The target is a cupin domain-containing protein from a Chloroflexota bacterium, and the sequence used here may be a single domain of it. Its site combines a few strand residues with a largely polar loop and a proline-rich tail.

Target sequence: MKITSRPESLKTEKPAEREHFTGRTALRGLMEAAQPGSIFAAVVRFEPGARNNWHSHPGGQLLHVIEGEGWVQVRGQKPQRIELHDTVAADPGEEHWHGAGSQKPMSHLAVAAGETRWLEESPPPPD

The binder is an antibody Fv with this starting sequence: VH: QVQLQESGPGLVKPSETLSLTCTVSGFSVSKNALHWVRQAPGKGLEWLGVIYSSTRTYYNTPFTSRLTISVDTSKNQFSLKLSSVTAADTAVYYCARAKIGAIDHWGQGTLVTVSS VL: EIVLTQSPDFQSVTPKEKVTITCRASQSVYAYLHWYQQKPDQSPKLLIKHAKTLHSGIPSRFSGSGSGTDFTLTINSLEAEDAATYYCQQSIWTPYTFGQGTKLEIK

Predicted starting complex, target first:
């Protein structure tokens, strides 16, 4: 068991990879996968308009909004707004994107299992 | 540099299967959203369906039982098959690429006539 | 299914004038609306993406506005080469749909 204080964790924040994100995004790792298929966790901070590409996880993904508000969309379905303290559970293999809206930043906890399958660039936020 | 070109028979008999291929260059079929759109003579544009980079497909409602869109990554091509055609399927067929929902590149179009 | 209704169906226009075409969605498409130009015997060409963004290589006399359900394409000073049929299209979710088209002719 490892405990990292909030101040120590915040110091590890880095810009997210441009290949898989649009707009300014920062990523803070919380837990690395112990082996392939194990869970991993991060906090992701999106500036207004920023979002990830379409993607999926073989073991699914849980998101919990910890600051601001934003959007999530499952492929083929209507985009949905997510607000502070909302929880999003993406099923295994479910293709989706998420990020901030056009006006306000958003941060969320992400917990996922299995290597991310990154796909193409996502649309701008609905608003 | 981005190009799409439709190919296939211009004449198809009623009740048979319409089969078209789109050959692309300047981008990879495996990394893009790829669409088919048609236009009956003198009519507007009708969206038929899409195949995404994940190979998932979504078809317009009237075509869900007759339409198949597929990709061949080794040839950098994607294709359309429309079964059980009638004269109502006579149209110019376009293959196309979309970025973020906007169709930024269109093929030249190929007329397919359904006639006995 | 989202229905897009354009107005007018047809308009006869004079060069140098300002032309306005509208597109109304049966439910909100937010900003996920795009405009195309199609000249006779040609493929459609993208003009405006995401309601307001001018596509690369498109003359600045074209502009787009609106969000939600009501959208407008504007040609600020019509040129003879702008005679064509114009379509709106939504991409908020599948199936994608097109408006019925607006044909512009030169007087």
């Amino acid at each position: 068991m490892k405990i990292t204080s909030r101040p120590e964790s915040l110091k590890t924040e880095k810009p997210a990879e441009r290949e898989h994100f649009t707009g300014r995004t920062a990523l803070r790792g919380l837990m690395e996968a112990a082996q392939p298929g194990s869970i991993f966790a991060a906090v992701v901070r999106f500036e207004p308009g920023a979002r990830n590409n379409w993607h999926s996880h073989p073991g699914g993904q849980l998101l919990h909004v910890i600051e601001g508000e934003g959007w999530v969309q499952v492929r083929g379905q209507k985009p949905q707004r997510i607000e502070l303290h909302d929880t999003v559970a993406a099923d295994p293999g479910e293709e989706h994107w998420h990020g901030a809206g056009s006006q306000k930043p958003m941060s969320h906890l992400a917990v996922a299992a299995g290597e991310t399958r990154w796909l193409e660039e996502s649309p701008p936020p609905p608003d | 540099q981005v190009q799409l070109q439709e190919s296939g028979p211009g004449l198809v008999k009623p009740s048979e299967t319409l089969s078209l291929t789109c050959t692309v260059s300047g981008f990879s079929v495996s990394k893009n959203a790829l669409h088919w759109v048609r236009q009956a003579p003198g009519k507007g544009l009708e969206w038929l369906g899409v195949i995404y980079s994940s190979t998932r497909t979504y078809y317009n409602t009237p075509f869900t039982s007759r339409l198949t869109i597929s990709v061949d990554t080794s040839k950098n091509q994607f294709s359309l098959k429309l079964s059980s055609v009638t004269a109502a399927d006579t149209a110019v067929y376009y293959c196309a690429r979309a970025k973020i929902g906007a169709i930024d590149h269109w093929g030249q179009g190929t007329l397919v006539t359904v006639s006995s | 299914e989202i229905v897009l209704t354009q107005s007018p169906d047809f308009q006869s226009v004079t060069p140098k004038e300002k032309v306005t075409i509208t597109c109304r969605a049966s439910q909100s498409v937010y900003a996920y609306l795009h405009w195309y130009q199609q000249k006779p015997d040609q493929s459609p060409k993208l003009l405006i993406k995401h309601a307001k963004t001018l596509h690369s290589g498109i003359p600045s006399r074209f502009s787009g506005s609106g969000s939600g359900t009501d959208f407008t394409l504007t040609i600020n000073s019509l040129e003879a080469e702008d005679a064509a049929t114009y379509y709106c299209q939504q991409s908020i979710w599948t199936p994608y749909t097109f408006g019925q088209g607006t044909k512009l002719e030169i007087k």

Numbering runs sequentially along each chain and follows no antibody scheme. On the target, the strands supply Trp71, Gln73, Trp97, Leu119 and Glu120, while loops supply Arg75 to Pro79, Glu95 and the tail from Glu121 to Pro126. All structures and outcomes here come from computation, not measurement. Each step modifies the best design so far, called the baseline, and is compared with it.

Step 1 is light-chain Y32D, in CDR-L1. The tyrosine lies against target Pro123, Pro124 and Pro126 and hydrogen-bonds to the backbone of Pro124. Predicted affinity falls sharply, and the variant has no reliable pose. A short, charged aspartate probably cannot replace the broad ring surface that suits prolines.

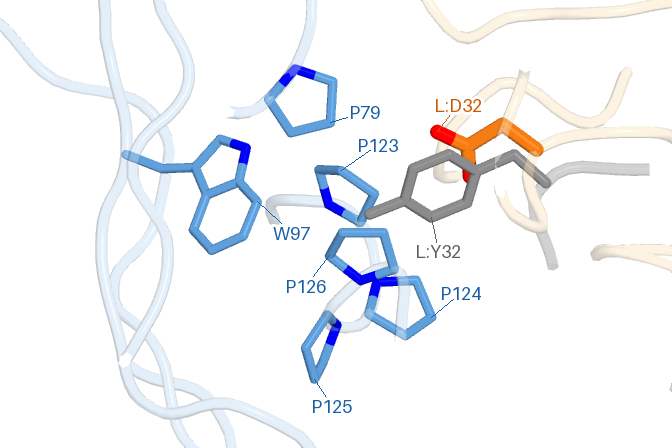
Light-chain Y32D near target Pro123, Pro124 and Pro126, with the old side chain in gray, the new one in orange and target residues in blue. In every panel, a dashed line is a polar contact in that particular model; a bond that most other predictions lack is treated as absent in the text.

Step 2 combines light-chain Y30L + T94V. Tyr30 rests on target Trp71 and Pro126, while Thr94, in CDR-L3, only grazes target Gly76. The pair scores far below the baseline and cannot be placed with confidence. Losing an aromatic ring is a plausible cause, but this step alone cannot separate the two substitutions.

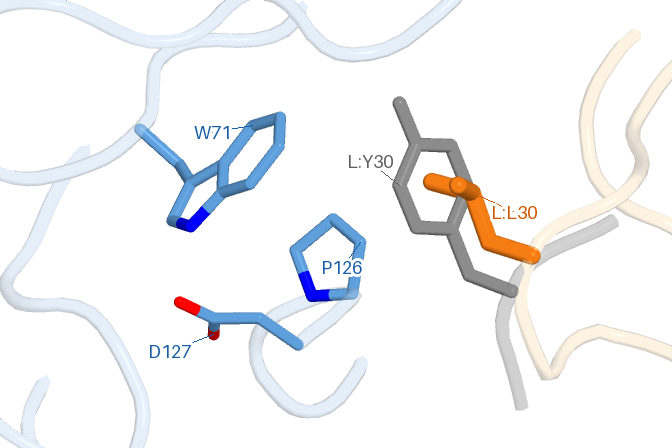
Light-chain Y30L beside target Trp71, Pro126 and Asp127.

Step 3 makes heavy-chain S54Y in CDR-H2, where the serine hydrogen-bonds to target Glu95 and touches Leu119. Computed binding goes down steeply. No dependable structure results, but tyrosine may be too large for the space, and its hydroxyl would sit much farther from the backbone.

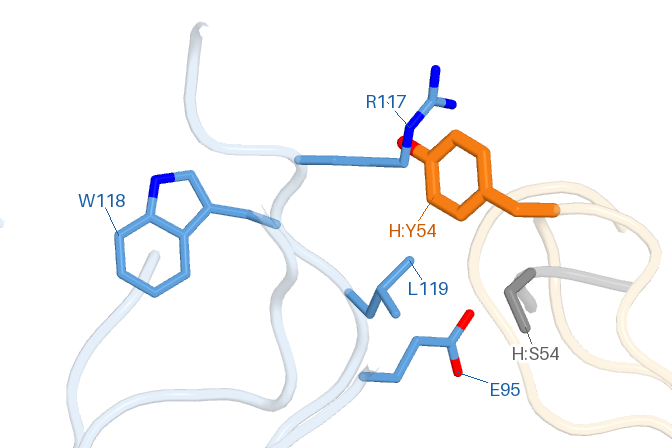
Heavy-chain S54Y with target Glu95, Arg117, Trp118 and Leu119.

Step 4 is heavy-chain R56L, in the same loop. The arginine lies against target Glu95, forms a salt bridge with it and hydrogen-bonds to the backbone of Gly93. The substitution is predicted to be strongly deleterious, and the pose becomes uncertain. Leucine offers neither a charge nor a side-chain hydrogen bond, which likely explains the loss.

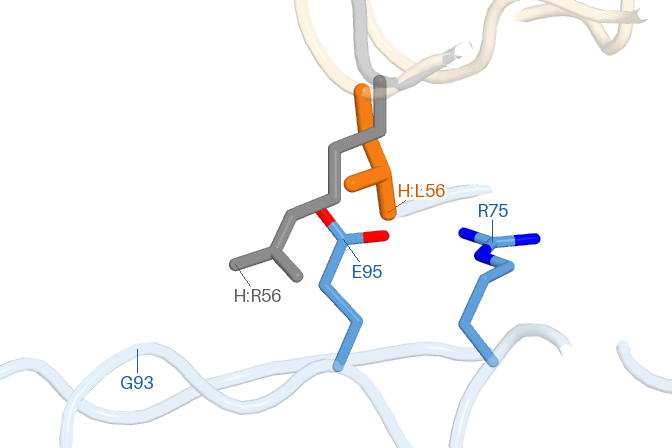
Heavy-chain R56L near target Arg75, Gly93 and Glu95.

Step 5, heavy-chain Y52H, changes a CDR-H2 tyrosine that leans on target Arg75. Predicted affinity is lower. Histidine keeps that contact and even adds a hydrogen bond to Arg75, so the larger tyrosine face may be worth more against the arginine than an extra polar interaction.

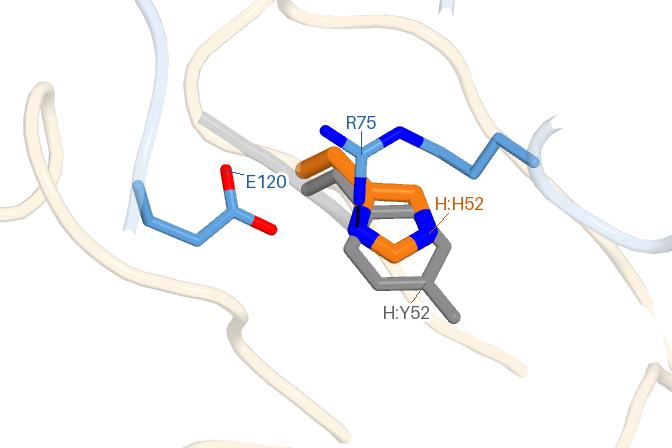
Heavy-chain Y52H with target Arg75 and Glu120.

Step 6 replaces the same ring on target Arg75 with an acid, through heavy-chain Y52E. This variant scores far below the baseline and yields no trustworthy pose. Although glutamate could in principle pair with arginine, an opposite charge apparently does not make up for the aromatic surface.

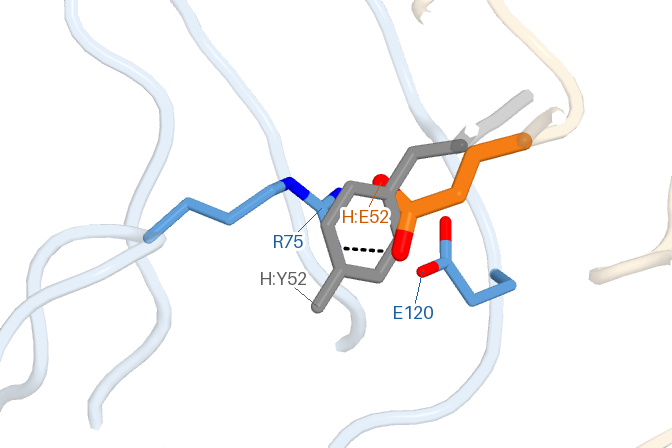
Heavy-chain Y52E with target Arg75 and Glu120.

Step 7, heavy-chain Y52R, puts a basic residue in place of the tyrosine contacting target Arg75. Predicted affinity falls a long way, and the new contacts cannot be assigned. Repulsion may contribute, but since both charges fare worse than histidine, a preference for a neutral ring best fits all three variants.

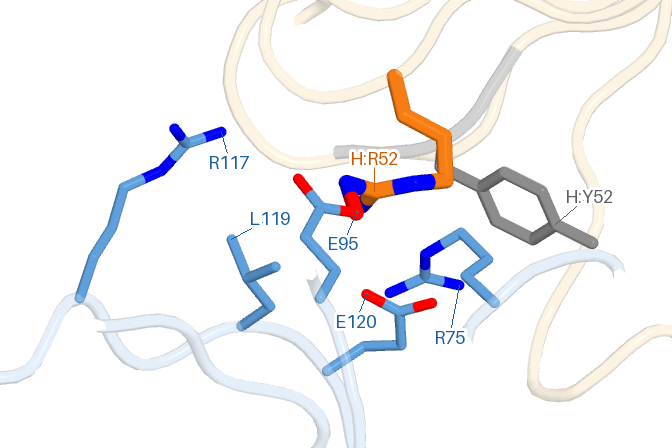
Heavy-chain Y52R among target Arg75, Glu95, Leu119 and Glu120.

Step 8 is heavy-chain R56Y, at the arginine that engages target Glu95 and Gly93. Computed binding goes far down, with no reliable pose. Tyrosine, like leucine, is uncharged, which suggests that this baseline benefits from arginine's charge or reach near Glu95.

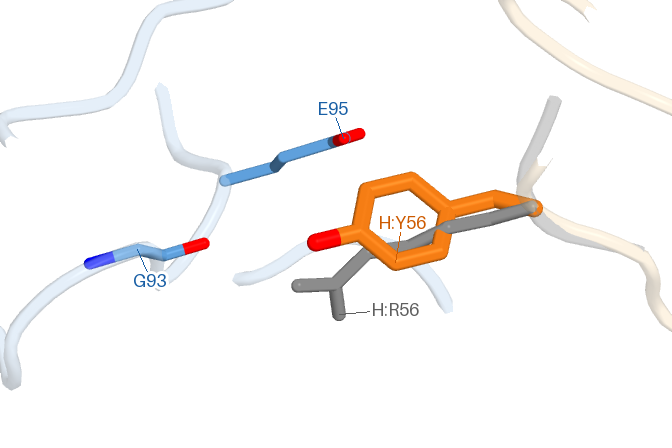
Heavy-chain R56Y, overlaid on the baseline pose, near target Gly93 and Glu95.

Step 9 takes light-chain T94V alone, at the threonine that brushes target Gly76. Predicted affinity is lower and the pose is uncertain. Valine has a similar shape but no hydroxyl, so polarity may matter, though so faint a contact explains little. The loss is smaller than in step 2, implying that Y30L added harm there.

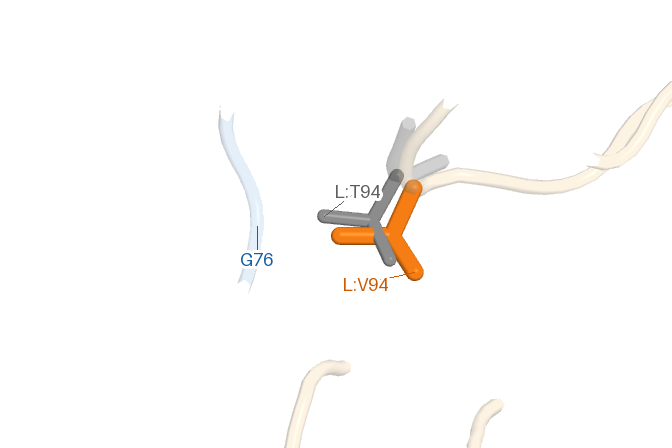
Light-chain T94V next to target Gly76.

Step 10 joins heavy-chain K31R + light-chain Y32F. Lys31, in CDR-H1, hardly reaches target Glu120, while Tyr32 covers the tail prolines and bonds to the backbone of target Pro124. The pair is predicted to be about neutral, so the starting design remains the baseline. Arg31 stays marginal, and Phe32 keeps the proline contacts without the hydrogen bond. Taken with step 1, this suggests that the ring matters more than its hydroxyl, unless K31R masks a loss.

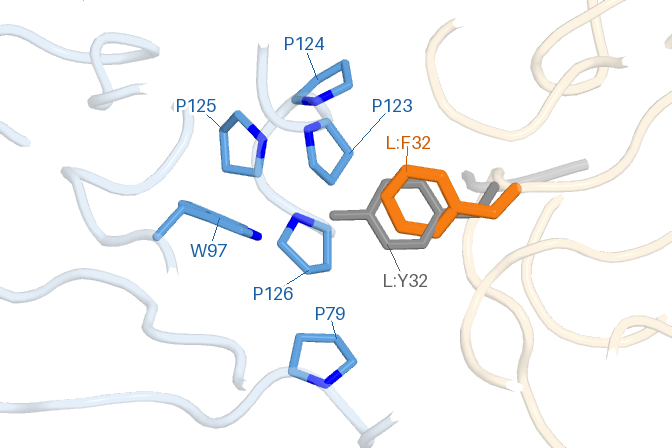
Light-chain Y32F near target Pro123, Pro124 and Pro126.

Step 11 is light-chain W93M, at a CDR-L3 tryptophan lying against target Gln77 and Lys78. Predicted affinity rises sharply, and this variant becomes the baseline. Methionine keeps both contacts, and others appear along the light chain: the Ser28 backbone hydrogen-bonds to target Lys78, Ile92 touches that lysine, and Tyr32 meets target Pro79. A slimmer, flexible side chain probably lets the neighboring residues settle closer to the target loop.

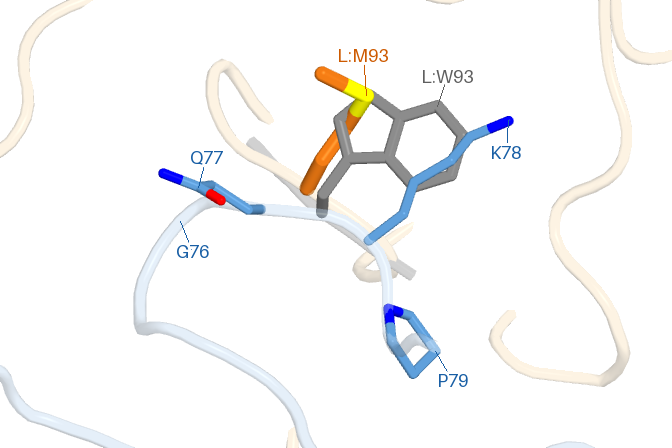
Light-chain W93M along target Gly76, Gln77, Lys78 and Pro79.

Step 12 makes light-chain T94N. In the new baseline, Thr94 sits against target Gly76 and hydrogen-bonds to its backbone through both main chain and side chain. Computed binding is essentially unchanged, and the substitution is not kept. Asparagine retains the packing and the main-chain bond but loses the side-chain bond. Heavy-chain Ile100 gains contact with target Pro124, while heavy-chain Tyr58 lets go of target Arg75, so the changes may offset each other.

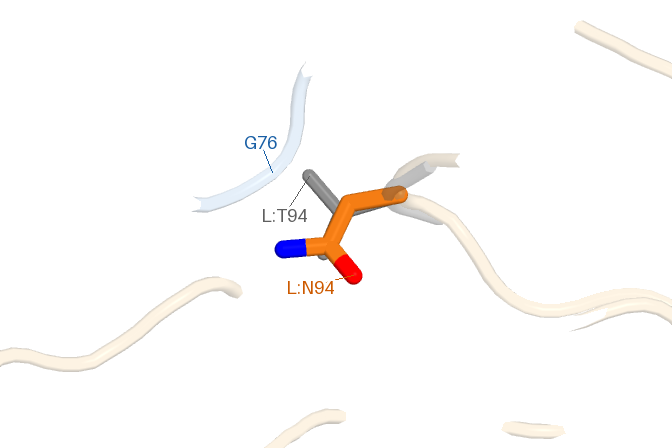
Light-chain T94N next to target Gly76.

Step 13 is light-chain I92V, also in CDR-L3. The isoleucine touches target Lys78 and Pro79, and its backbone hydrogen-bonds to target Gln73. The variant scores above the baseline and replaces it, carrying W93M along. Valine keeps the Gln73 bond and the Lys78 contact but loses Pro79. The contacts do not explain the gain, although a smaller side chain might ease crowding.

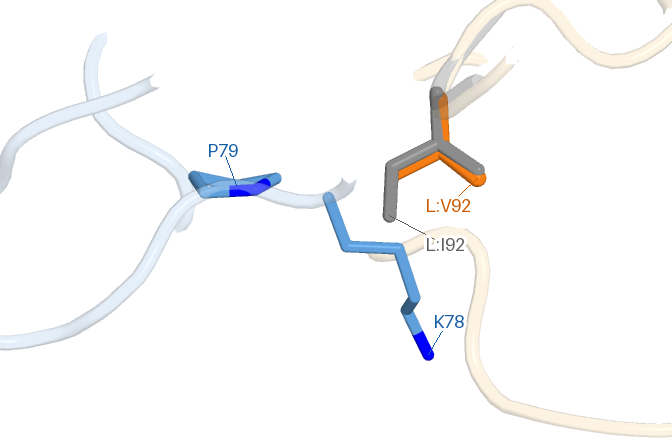
Light-chain I92V beside target Lys78 and Pro79.

Step 14 pairs heavy-chain S54Q + light-chain M93F. Ser54 bonds to target Glu95 and touches Leu119, while Met93 lies along target Gln77 and Lys78. Predicted affinity is much lower, and no pose is credible. Either substitution could be responsible, since both add bulk where a larger residue has already fared worse.

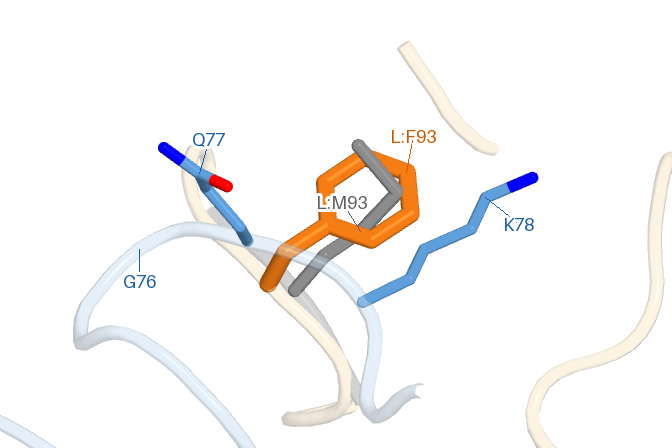
Light-chain M93F with target Gly76, Gln77 and Lys78.

Step 15 is light-chain Y30H + V92N. Tyr30 now contacts target Trp71, Pro79 and Pro126, and Val92 touches target Lys78 while its backbone bonds to Gln73. Together they are predicted to be deleterious. His30 loses Trp71, Asn92 keeps only the backbone bond, and light-chain Gln27 and Ser28 lose their hydrogen bonds to target Lys78. New contacts form elsewhere with target Gly76, Pro124 and Pro126, but apparently do not compensate. The cost cannot be assigned to either substitution alone.

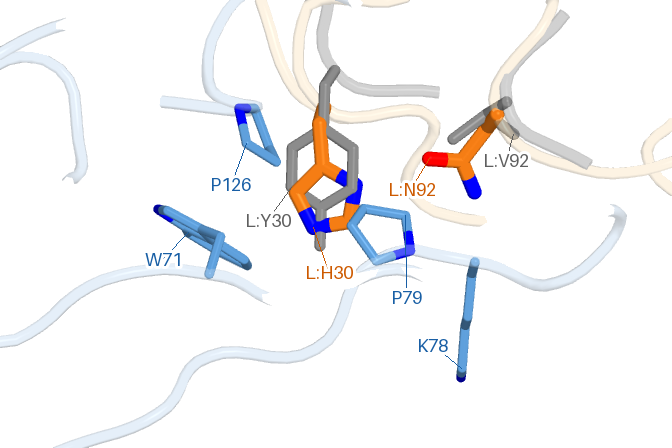
Light-chain Y30H + V92N among target Trp71, Lys78, Pro79 and Pro126.

Step 16 combines heavy-chain Y58F + light-chain A31I. Tyr58, in CDR-H2, rests on target Arg75 and hydrogen-bonds to its backbone, whereas Ala31, in CDR-L1, makes no consistent target contact. Predicted affinity is higher, and both substitutions are kept. Phe58 loses the hydrogen bond but contacts Arg75 and Gly76, Ile31 reaches target Pro124 and Pro126, and light-chain His50 regains a contact with Pro124. Heavy-chain Arg56, meanwhile, loses its interactions with target Gly93 and Glu95. Added nonpolar packing may outweigh those polar losses, though neither substitution is tested separately.

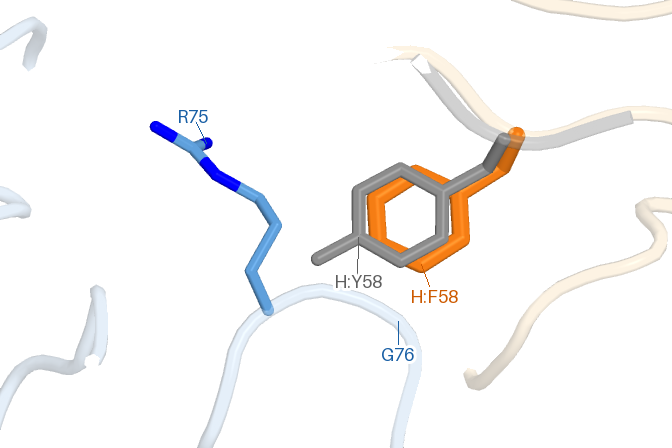
Heavy-chain Y58F beside target Arg75 and Gly76.

The best design overall carries heavy-chain Y58F and light-chain A31I + I92V + W93M. It scores far above the starting design, and its interface is predicted with confidence.

Final sequence: VH: QVQLQESGPGLVKPSETLSLTCTVSGFSVSKNALHWVRQAPGKGLEWLGVIYSSTRTFYNTPFTSRLTISVDTSKNQFSLKLSSVTAADTAVYYCARAKIGAIDHWGQGTLVTVSS VL: EIVLTQSPDFQSVTPKEKVTITCRASQSVYIYLHWYQQKPDQSPKLLIKHAKTLHSGIPSRFSGSGSGTDFTLTINSLEAEDAATYYCQQSVMTPYTFGQGTKLEIK

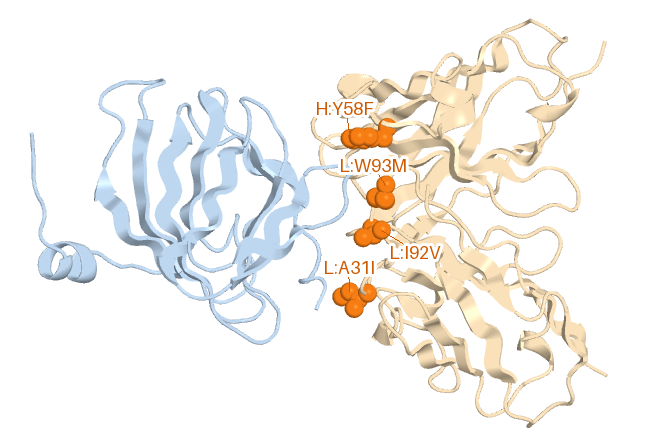
The whole final complex, with the target in pale blue, the binder in pale orange and side chains that differ from the start as orange spheres.

Against this target, the predictions favor aromatic and nonpolar cover for the proline-rich tail. Light-chain Tyr30 and Tyr32 supply the rings, with phenylalanine apparently tolerated at position 32, and light-chain Ile31 and His50 and heavy-chain Ile100 extend the surface. Along target Gly76 to Pro79, the preferred light-chain residues are modest in size: valine at 92, flexible methionine at 93, and polar threonine or asparagine at 94.

On the heavy chain, the predictions favor rings against target Arg75, with tyrosine at 52 and, alongside light-chain Ile31, phenylalanine at 58. Small serines at 53 and 54 provide hydrogen bonds to target Glu120 and Glu95, respectively. Arginine is preferred to leucine or tyrosine at 56 in the starting design, although its salt bridge is absent from the final model. The changes to avoid are charges in place of the rings at heavy-chain 52 and light-chain 32, bulky residues at heavy-chain 54 and light-chain 93, valine at light-chain 94, and probably smaller side chains at light-chain 30.